Designing a minibinder against an ABM domain-containing protein

The site on this ABM domain-containing protein poses a mixed chemical problem. Helices present aromatic and aliphatic side chains among charged and polar ones, while a neighbouring strand offers backbone groups for hydrogen bonding. A partner has to cover the greasy surface and also repay the polar groups for the water they lose.

Target sequence: MSIEYIRFKIGEEHQFNFVQAIREACKIIAAYPECLNYEIIQCEEDTTLFVWRIAWTSTDAHLNGFRKDKIFEPFYQLMQPFISFIQEMNHYNKIV

Starting binder, 92 residues: MSLKDLYNELSKDKQKKLKEVAKEFKKFLKEENGNNIPLEDIEYMFIQAIKGVISEKQFEKNGIFFYQYEGKDGEEEKVKKFLKKLLKKLKK

Predicted complex (target, then binder):
Amino acid sequence: MSIEYIRFKIGEEHQFNFVQAIREACKIIAAYPECLNYEIIQCEEDTTLFVWRIAWTSTDAHLNGFRKDKIFEPFYQLMQPFISFIQEMNHYNKIV
Amino acid sequence: MSLKDLYNELSKDKQKKLKEVAKEFKKFLKEENGNNIPLEDIEYMFIQAIKGVISEKQFEKNGIFFYQYEGKDGEEEKVKKFLKKLLKKLKK
Repeated sequence: MSIEYIRFKIGEEHQFNFVQAIREACKIIAAYPECLNYEIIQCEEDTTLFVWRIAWTSTDAHLNGFRKDKIFEPFYQLMQPFISFIQEMNHYNKIV
Repeated sequence: MSLKDLYNELSKDKQKKLKEVAKEFKKFLKEENGNNIPLEDIEYMFIQAIKGVISEKQFEKNGIFFYQYEGKDGEEEKVKKFLKKLLKKLKK
């Protein structure tokens, strides 16, 4: 199991559109068999910071499965306006 | 801090170089895969890298993501090498 963490810094003027796009993007990844679960969370101390946590069956299932599937295209179109706001995008192994 | 604020902190010479490298990458994206990314989004990616807001590794990942390319090994490495060249030009 691989945990993807995507940290965004989203200015207040962009947050409504960001949340709408994320809601639709989550529907797409939730339909993909190799996506185990997800959550999107907002920092209390700085409301411009968001973390999208996505659990994949493996990093390979994400990068060579989902991202190469035709279902990725509508996901990409939803997220394209927000790519420049990504401050971290990594896969993590669960240690505990 | 906004893109405008970050841009205005740069010297006039850096501002000119930023626009130049961002245009080079925009042209590359359009010519290689037909992806027409707004110039401002590309500029913001480069500024964050030179200001240290994001690491060079994250800068490369974001640029590859703009290319809309995963899993074509030769293509990702091509984009990464091009981004490294442009970032070096901007820092010079």

Every judgement of binding here rests on predicted structures, so both the complexes and the outcomes are computed rather than measured.

At the start, the binder's fourth helix lays Phe65 and Phe66 on the target's helical surface and runs Gln58, Lys61 and Asn62 along its strand. The third helix brings Tyr44 and Gln48 to the target's Ser84. Each trial changes the binder and is compared with the parent sequence, meaning the best design so far.

Trial 1. Glutamine 58 to asparagine, with glutamate 70 to glycine, decreases predicted affinity sharply. In the parent, Gln58 lies against the target's Gln87 and Glu88 and hydrogen bonds to the Met89 backbone, while Glu70 only grazes target Arg67. The shorter amide may miss that bond, but the variant cannot be placed reliably enough to tell.

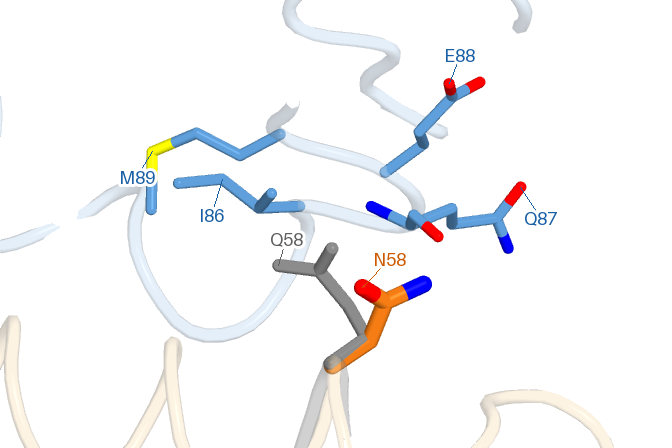
Glutamine 58 to asparagine, overlaid on the parent's pose near target Ile86 to Met89, with the old side chain gray, the new one orange and target residues blue. Only one of the repeated predictions is pictured each time, with dashes for its possible hydrogen bonds; the discussion ignores those that don't recur across predictions.

Trial 2. Changing phenylalanine 65 to leucine and glutamate 70 to leucine makes the binder far less likely to bind, by the model. No dependable complex emerges. The parent's Phe65 contacts the target's Phe72, Tyr76, Ile83, Ile86 and Met89, a broad hydrophobic patch that leucine plausibly underfills, although the second change could contribute.

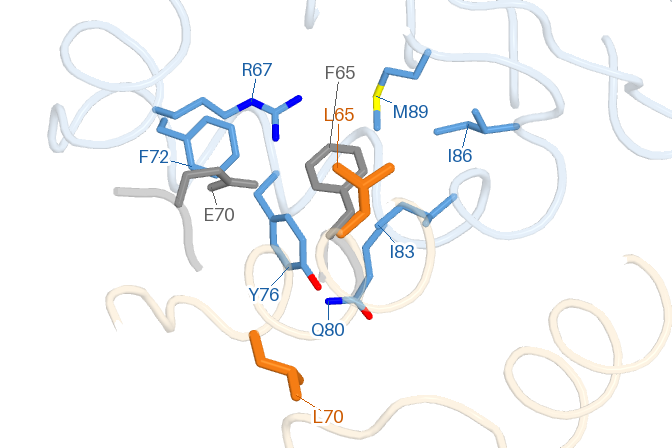
Phenylalanine 65 and glutamate 70 to leucine, overlaid on the parent's pose near target Arg67, Phe72, Tyr76 and Met89.

Trial 3. With isoleucine 37 to valine and glutamate 70 to tyrosine, predicted affinity increases. Val37 keeps the contact with target Gln80, which binder Phe66 now also reaches. Tyr70 settles against the target's Asp69 and Lys70, where the glutamate had merely brushed Arg67. That added surface is a plausible source of the gain, and both changes enter the parent sequence.

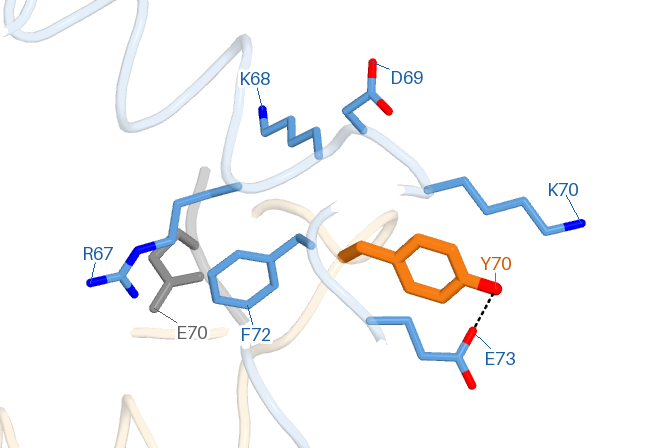
Glutamate 70 to tyrosine near target Arg67, Asp69 and Lys70, with the old binder overlaid on the new pose.

Trial 4. Tyrosine 44 to histidine and asparagine 62 to aspartate bring a large decrease in predicted affinity. The binding geometry becomes uncertain. Tyr44 had covered the target's Ser84 and Phe85, and Asn62 had hydrogen bonded to its Ile86 backbone. Histidine is a more polar cover, and aspartate replaces a hydrogen bond donor with a charge, so either could be responsible.

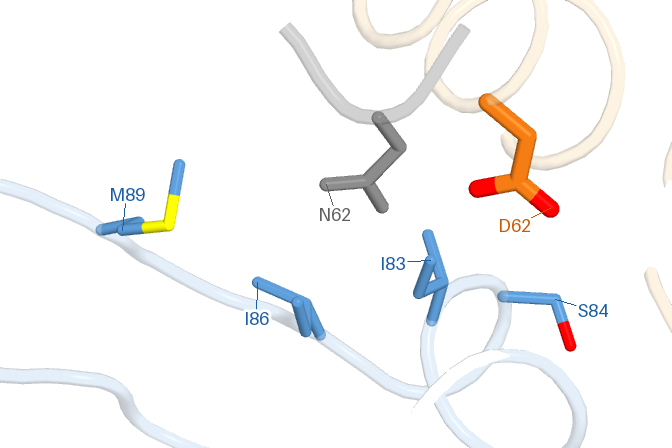
Asparagine 62 to aspartate beside target Ile83, Ser84, Ile86 and Met89.

Trial 5. Valine 37 to alanine, together with aspartate 41 to valine, leaves the design less likely to bind, by the model. Ala37 hardly reaches target Gln80, on which the valine had rested. Position 41, previously in light contact, gains a hydrogen bond with target Ser84 involving backbone atoms, which apparently does not compensate.

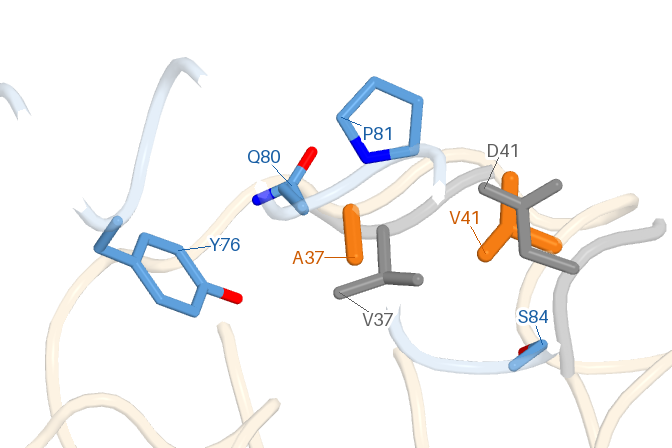
Aspartate 41 to valine and valine 37 to alanine near target Tyr76, Gln80, Pro81 and Ser84.

Trial 6. The changes are asparagine 36 to histidine, aspartate 41 to isoleucine and glutamine 58 to methionine, and predicted affinity decreases steeply. The first two positions only skim target Gln80 in the parent. Methionine cannot reproduce the amide's hydrogen bond to the target's Met89 backbone, which makes it a suspect, but there is no trustworthy complex to check.

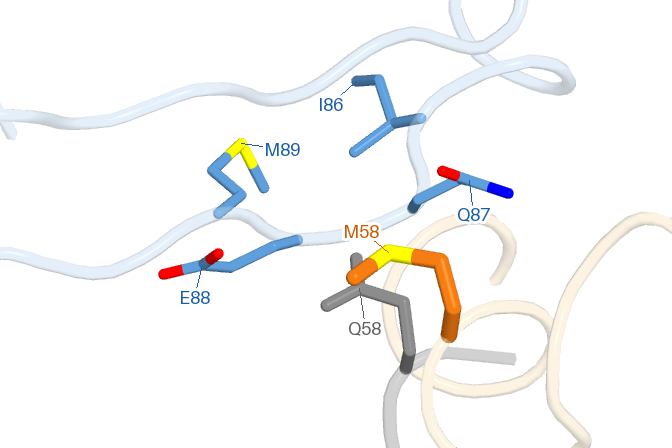
Glutamine 58 to methionine beside target Ile86 to Met89.

Trial 7. Tyrosine 44 to valine, tyrosine 69 to serine and glycine 71 to glutamine leave predicted affinity essentially unchanged. Val44 still covers the target's Ser84 and Phe85, suggesting that a ring is optional there. Positions 69 and 71 shed some faint contacts, while binder Asp41 and Gln68 gain hydrogen bonds with target Ser84 and Arg67, respectively. The parent sequence stands.

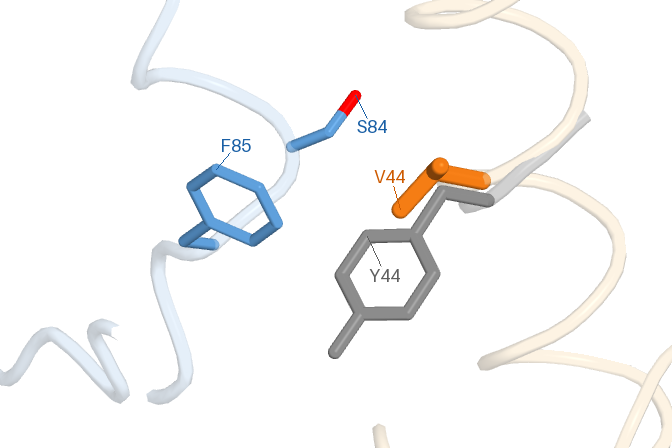
Tyrosine 44 to valine beside target Ser84 and Phe85.

Trial 8. After valine 53 to isoleucine and isoleucine 54 to arginine, the design is much less likely to bind, by the model. In the parent's loop, Ile54 rests on target Gln87 and Val53 just grazes it. A long, charged arginine may be a poor substitute for that compact contact, though the variant has no settled position to confirm this.

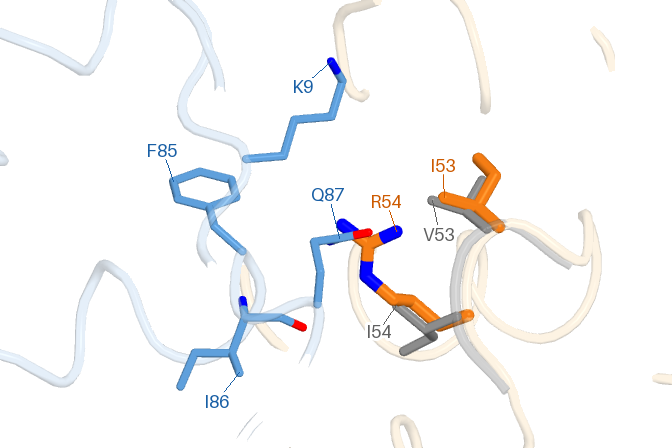
Isoleucine 54 to arginine and valine 53 to isoleucine, overlaid on the parent's pose near target Lys9, Phe85 and Gln87.

Trial 9. Predicted affinity decreases greatly with phenylalanine 65 to isoleucine and tyrosine 69 to serine. Ile65 keeps the target's Ile83 and Met89 but loses Arg67, Phe72, Tyr76 and Ile86, and Ser69 makes no lasting contact. Since the same serine was tolerated in trial 7, the likelier cause is that isoleucine cannot span the patch as the ring does.

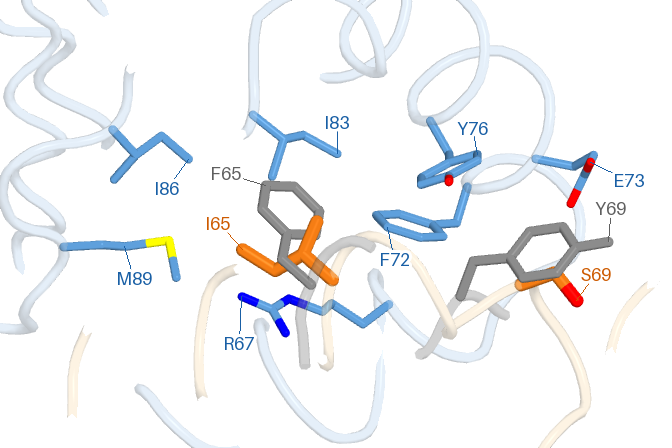
Phenylalanine 65 to isoleucine and tyrosine 69 to serine near target Phe72, Tyr76, Ile83 and Met89.

Trial 10. Aspartate 41 to glutamine and glycine 71 to tyrosine make the design more likely to bind, by the model. Gln41 touches the target's Gln80, Pro81 and Ser84 as lightly as the aspartate did. Tyr71 lies against target Lys68 and Lys70, where glycine offered almost nothing. A ring suits the aliphatic stems of lysines, which may explain the gain. Both changes are carried forward.

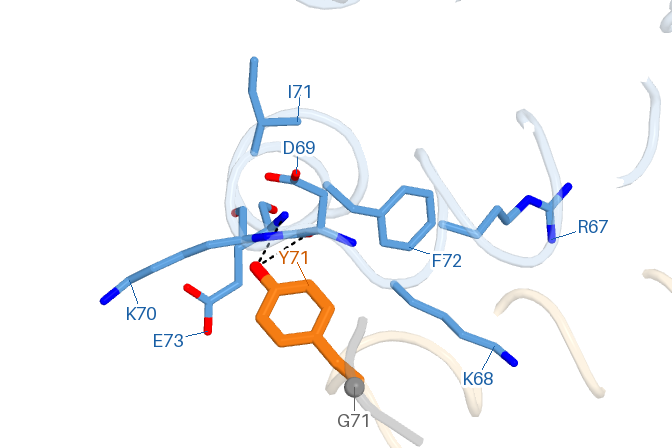
Glycine 71 to tyrosine beside target Arg67 to Glu73, including Lys68 and Lys70.

Trial 11. Lysine 61 to arginine and asparagine 62 to glutamine decrease predicted affinity severely. The parent's Lys61 hydrogen bonds to the target's Met89 backbone and Asn90, and its Asn62 to the Ile86 backbone. Both replacements keep the chemical class but lengthen the side chain, and the model finds no convincing complex. Exact reach seems to matter at one or both positions.

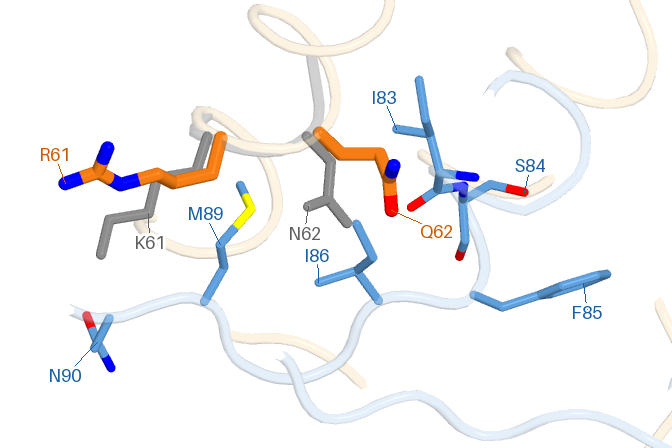
Lysine 61 to arginine and asparagine 62 to glutamine, overlaid on the parent's pose near target Ile86, Met89 and Asn90.

Trial 12. Combining valine 37 to isoleucine, glutamine 58 to isoleucine and tyrosine 71 to glycine gives a design far less likely to bind, by the model. Its placement is unresolved. Two changes restore starting residues, one removing the ring from the target's lysines, while Ile58 has no polar group for the target's Met89 backbone. These costs cannot be separated.

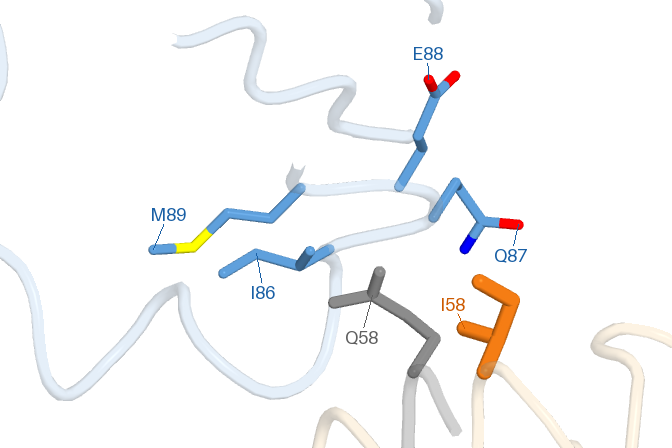
Glutamine 58 to isoleucine beside target Ile86 to Met89.

Trial 13. For phenylalanine 66 to tryptophan with tyrosine 69 to phenylalanine, the decrease in predicted affinity is large. Trp66 keeps the backbone hydrogen bond with target Tyr76 and the contact with Ile83, but trades Gln80 for Ser84. Phe69 stays on target Tyr76 and adds Glu73, yet loses the hydrogen bond to Gln77. These modest shifts do not fully explain so large a drop.

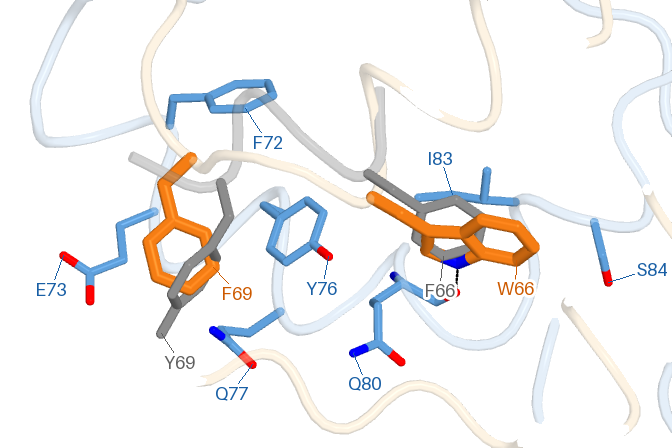
Phenylalanine 66 to tryptophan and tyrosine 69 to phenylalanine near target Tyr76, Gln77, Gln80 and Ile83.

Trial 14. Tyrosine 44 to phenylalanine, glutamine 58 to threonine and glutamine 68 to alanine increase predicted affinity. Phe44 retains the target's Ser84 and Phe85, and position 68 remains peripheral. Thr58 gives up target Glu88 and Met89, instead resting on Gln87 and hydrogen bonding to its backbone, while binder Asn62 gains contact with target Ile83. A short hydroxyl side chain appears to offer another way to engage the strand. No change can be credited alone, and all three join the parent sequence.

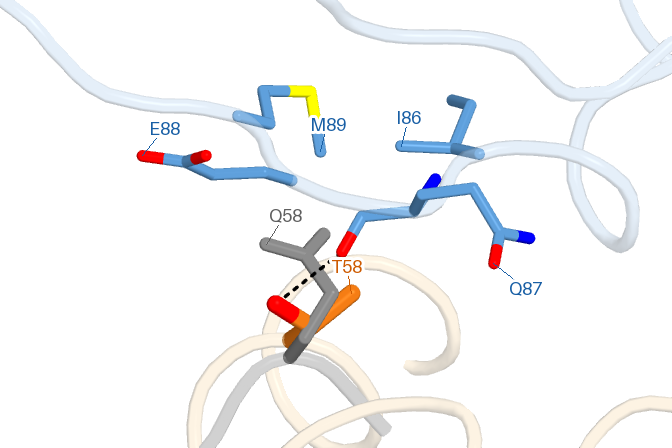
Glutamine 58 to threonine beside target Ile86 to Met89.

Trial 15. With phenylalanine 44 to glutamine and phenylalanine 66 to leucine, the design becomes much less likely to bind, by the model. Gln44 still meets target Phe85 and hydrogen bonds to Ser84. Leu66 keeps target Ile83 and gains a backbone hydrogen bond with Tyr76 but loses Gln80, and binder Phe65 slips off target Phe75. The new hydrogen bonds, including one from binder Gln41 to the target's Gln80 backbone, seem a poor exchange for two rings.

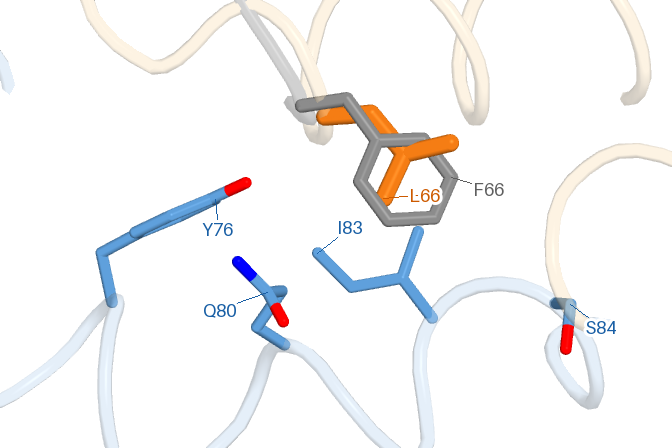
Phenylalanine 66 to leucine near target Tyr76, Gln80, Ile83 and Ser84.

Trial 16. Alanine 68 to leucine and tyrosine 69 to leucine decrease predicted affinity. Leu68 remains marginal, and Leu69 keeps target Glu73 while adding Tyr76. Elsewhere, binder Gln41 and Asn62 gain contacts, but Lys61 no longer lies against target Met89. This mixed picture gives no clear reason for the loss.

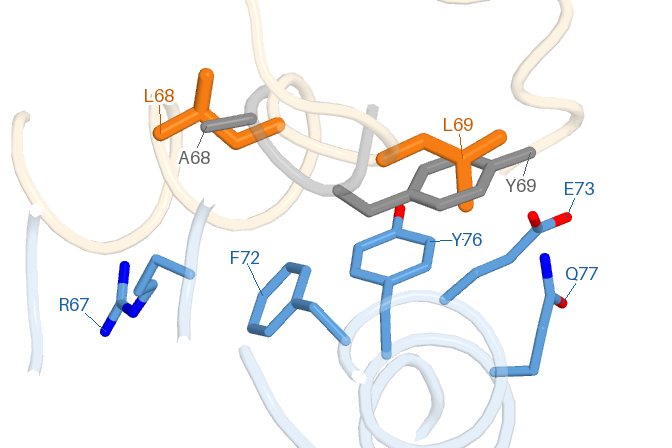
Tyrosine 69 and alanine 68 to leucine near target Phe72, Glu73 and Tyr76.

Trial 17. Valine 37 to leucine, lysine 61 to leucine and phenylalanine 65 to aspartate leave the binder far less likely to bind, by the model. No credible arrangement is found. Val37 was only lightly engaged, but Leu61 cannot make the lysine's hydrogen bonds to target Met89 and Asn90. Asp65 would put a charge into the hydrophobic patch, which is probably costly too.

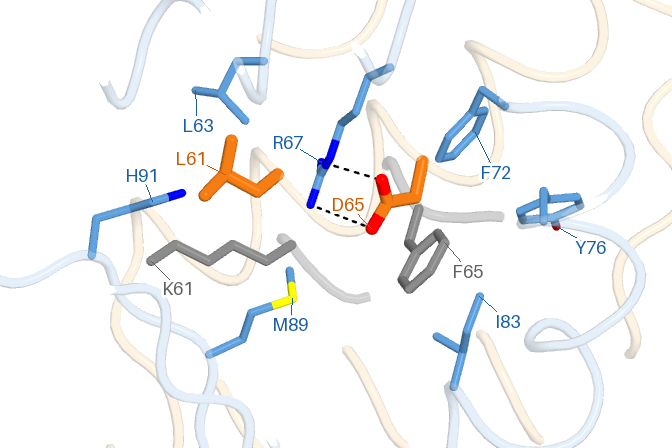
Phenylalanine 65 to aspartate and lysine 61 to leucine near target Phe72, Tyr76, Ile83 and Met89.

Trial 18. Phenylalanine 66 to aspartate and alanine 68 to phenylalanine produce a steep decrease in predicted affinity. Aspartate replaces the ring covering target Gln80 and Ile83, and Phe68 adds bulk where alanine just brushed target Arg67 and Phe72. Lost hydrophobic cover or crowding could be at work, but the complex is too uncertain to say.

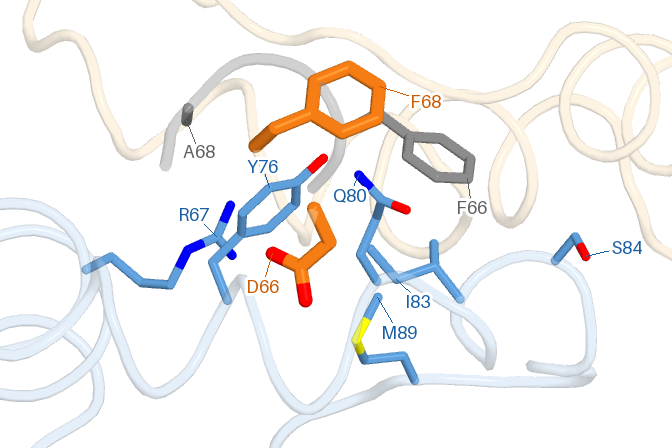
Phenylalanine 66 to aspartate and alanine 68 to phenylalanine, overlaid on the parent's pose near target Arg67, Gln80 and Ile83.

The best design overall is that of trial 14, which also carries the changes from trials 3 and 10. Its predicted affinity is far above that of the start, and its interface is modelled with confidence.

Final sequence: MSLKDLYNELSKDKQKKLKEVAKEFKKFLKEENGNNVPLEQIEFMFIQAIKGVISEKTFEKNGIFFYAYYYKDGEEEKVKKFLKKLLKKLKK

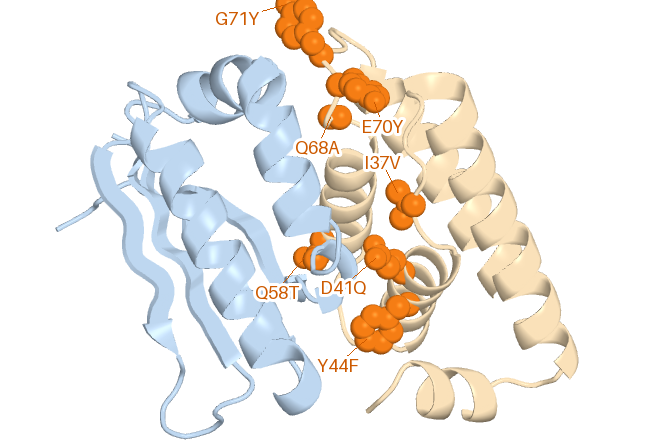
The final complex, with the target pale blue, the binder pale orange and side chains that differ from the start as orange spheres.

Since every trial combines changes, this target's preferences are inferences. The predictions favor phenylalanine at binder position 65, spanning the target's Phe72, Phe75, Tyr76, Ile83, Ile86 and Met89, and another at 66, over Gln80 and Ile83. Position 44 does best with a hydrophobic cover for target Ser84 and Phe85: phenylalanine is in the best design, and tyrosine and valine are tolerated.

Along the strand, they favor polar side chains of well-matched length. Binder Thr58, Lys61 and Asn62 hydrogen bond to the backbone of target Gln87, Met89 and Ile86, respectively, supported by binder Gln48 and Ile54. At the rim, tyrosines at binder positions 70 and 71 accompany predicted gains. In the final model, Tyr71 rests on target Lys68, which also forms a salt bridge with binder Asp73.

The predictions argue against resizing or charging the two central rings, putting histidine or glutamine at 44, lengthening 61 and 62, or placing arginine at 54. At 58, polarity alone seems insufficient, since the asparagine variant fares as poorly as those with methionine or isoleucine.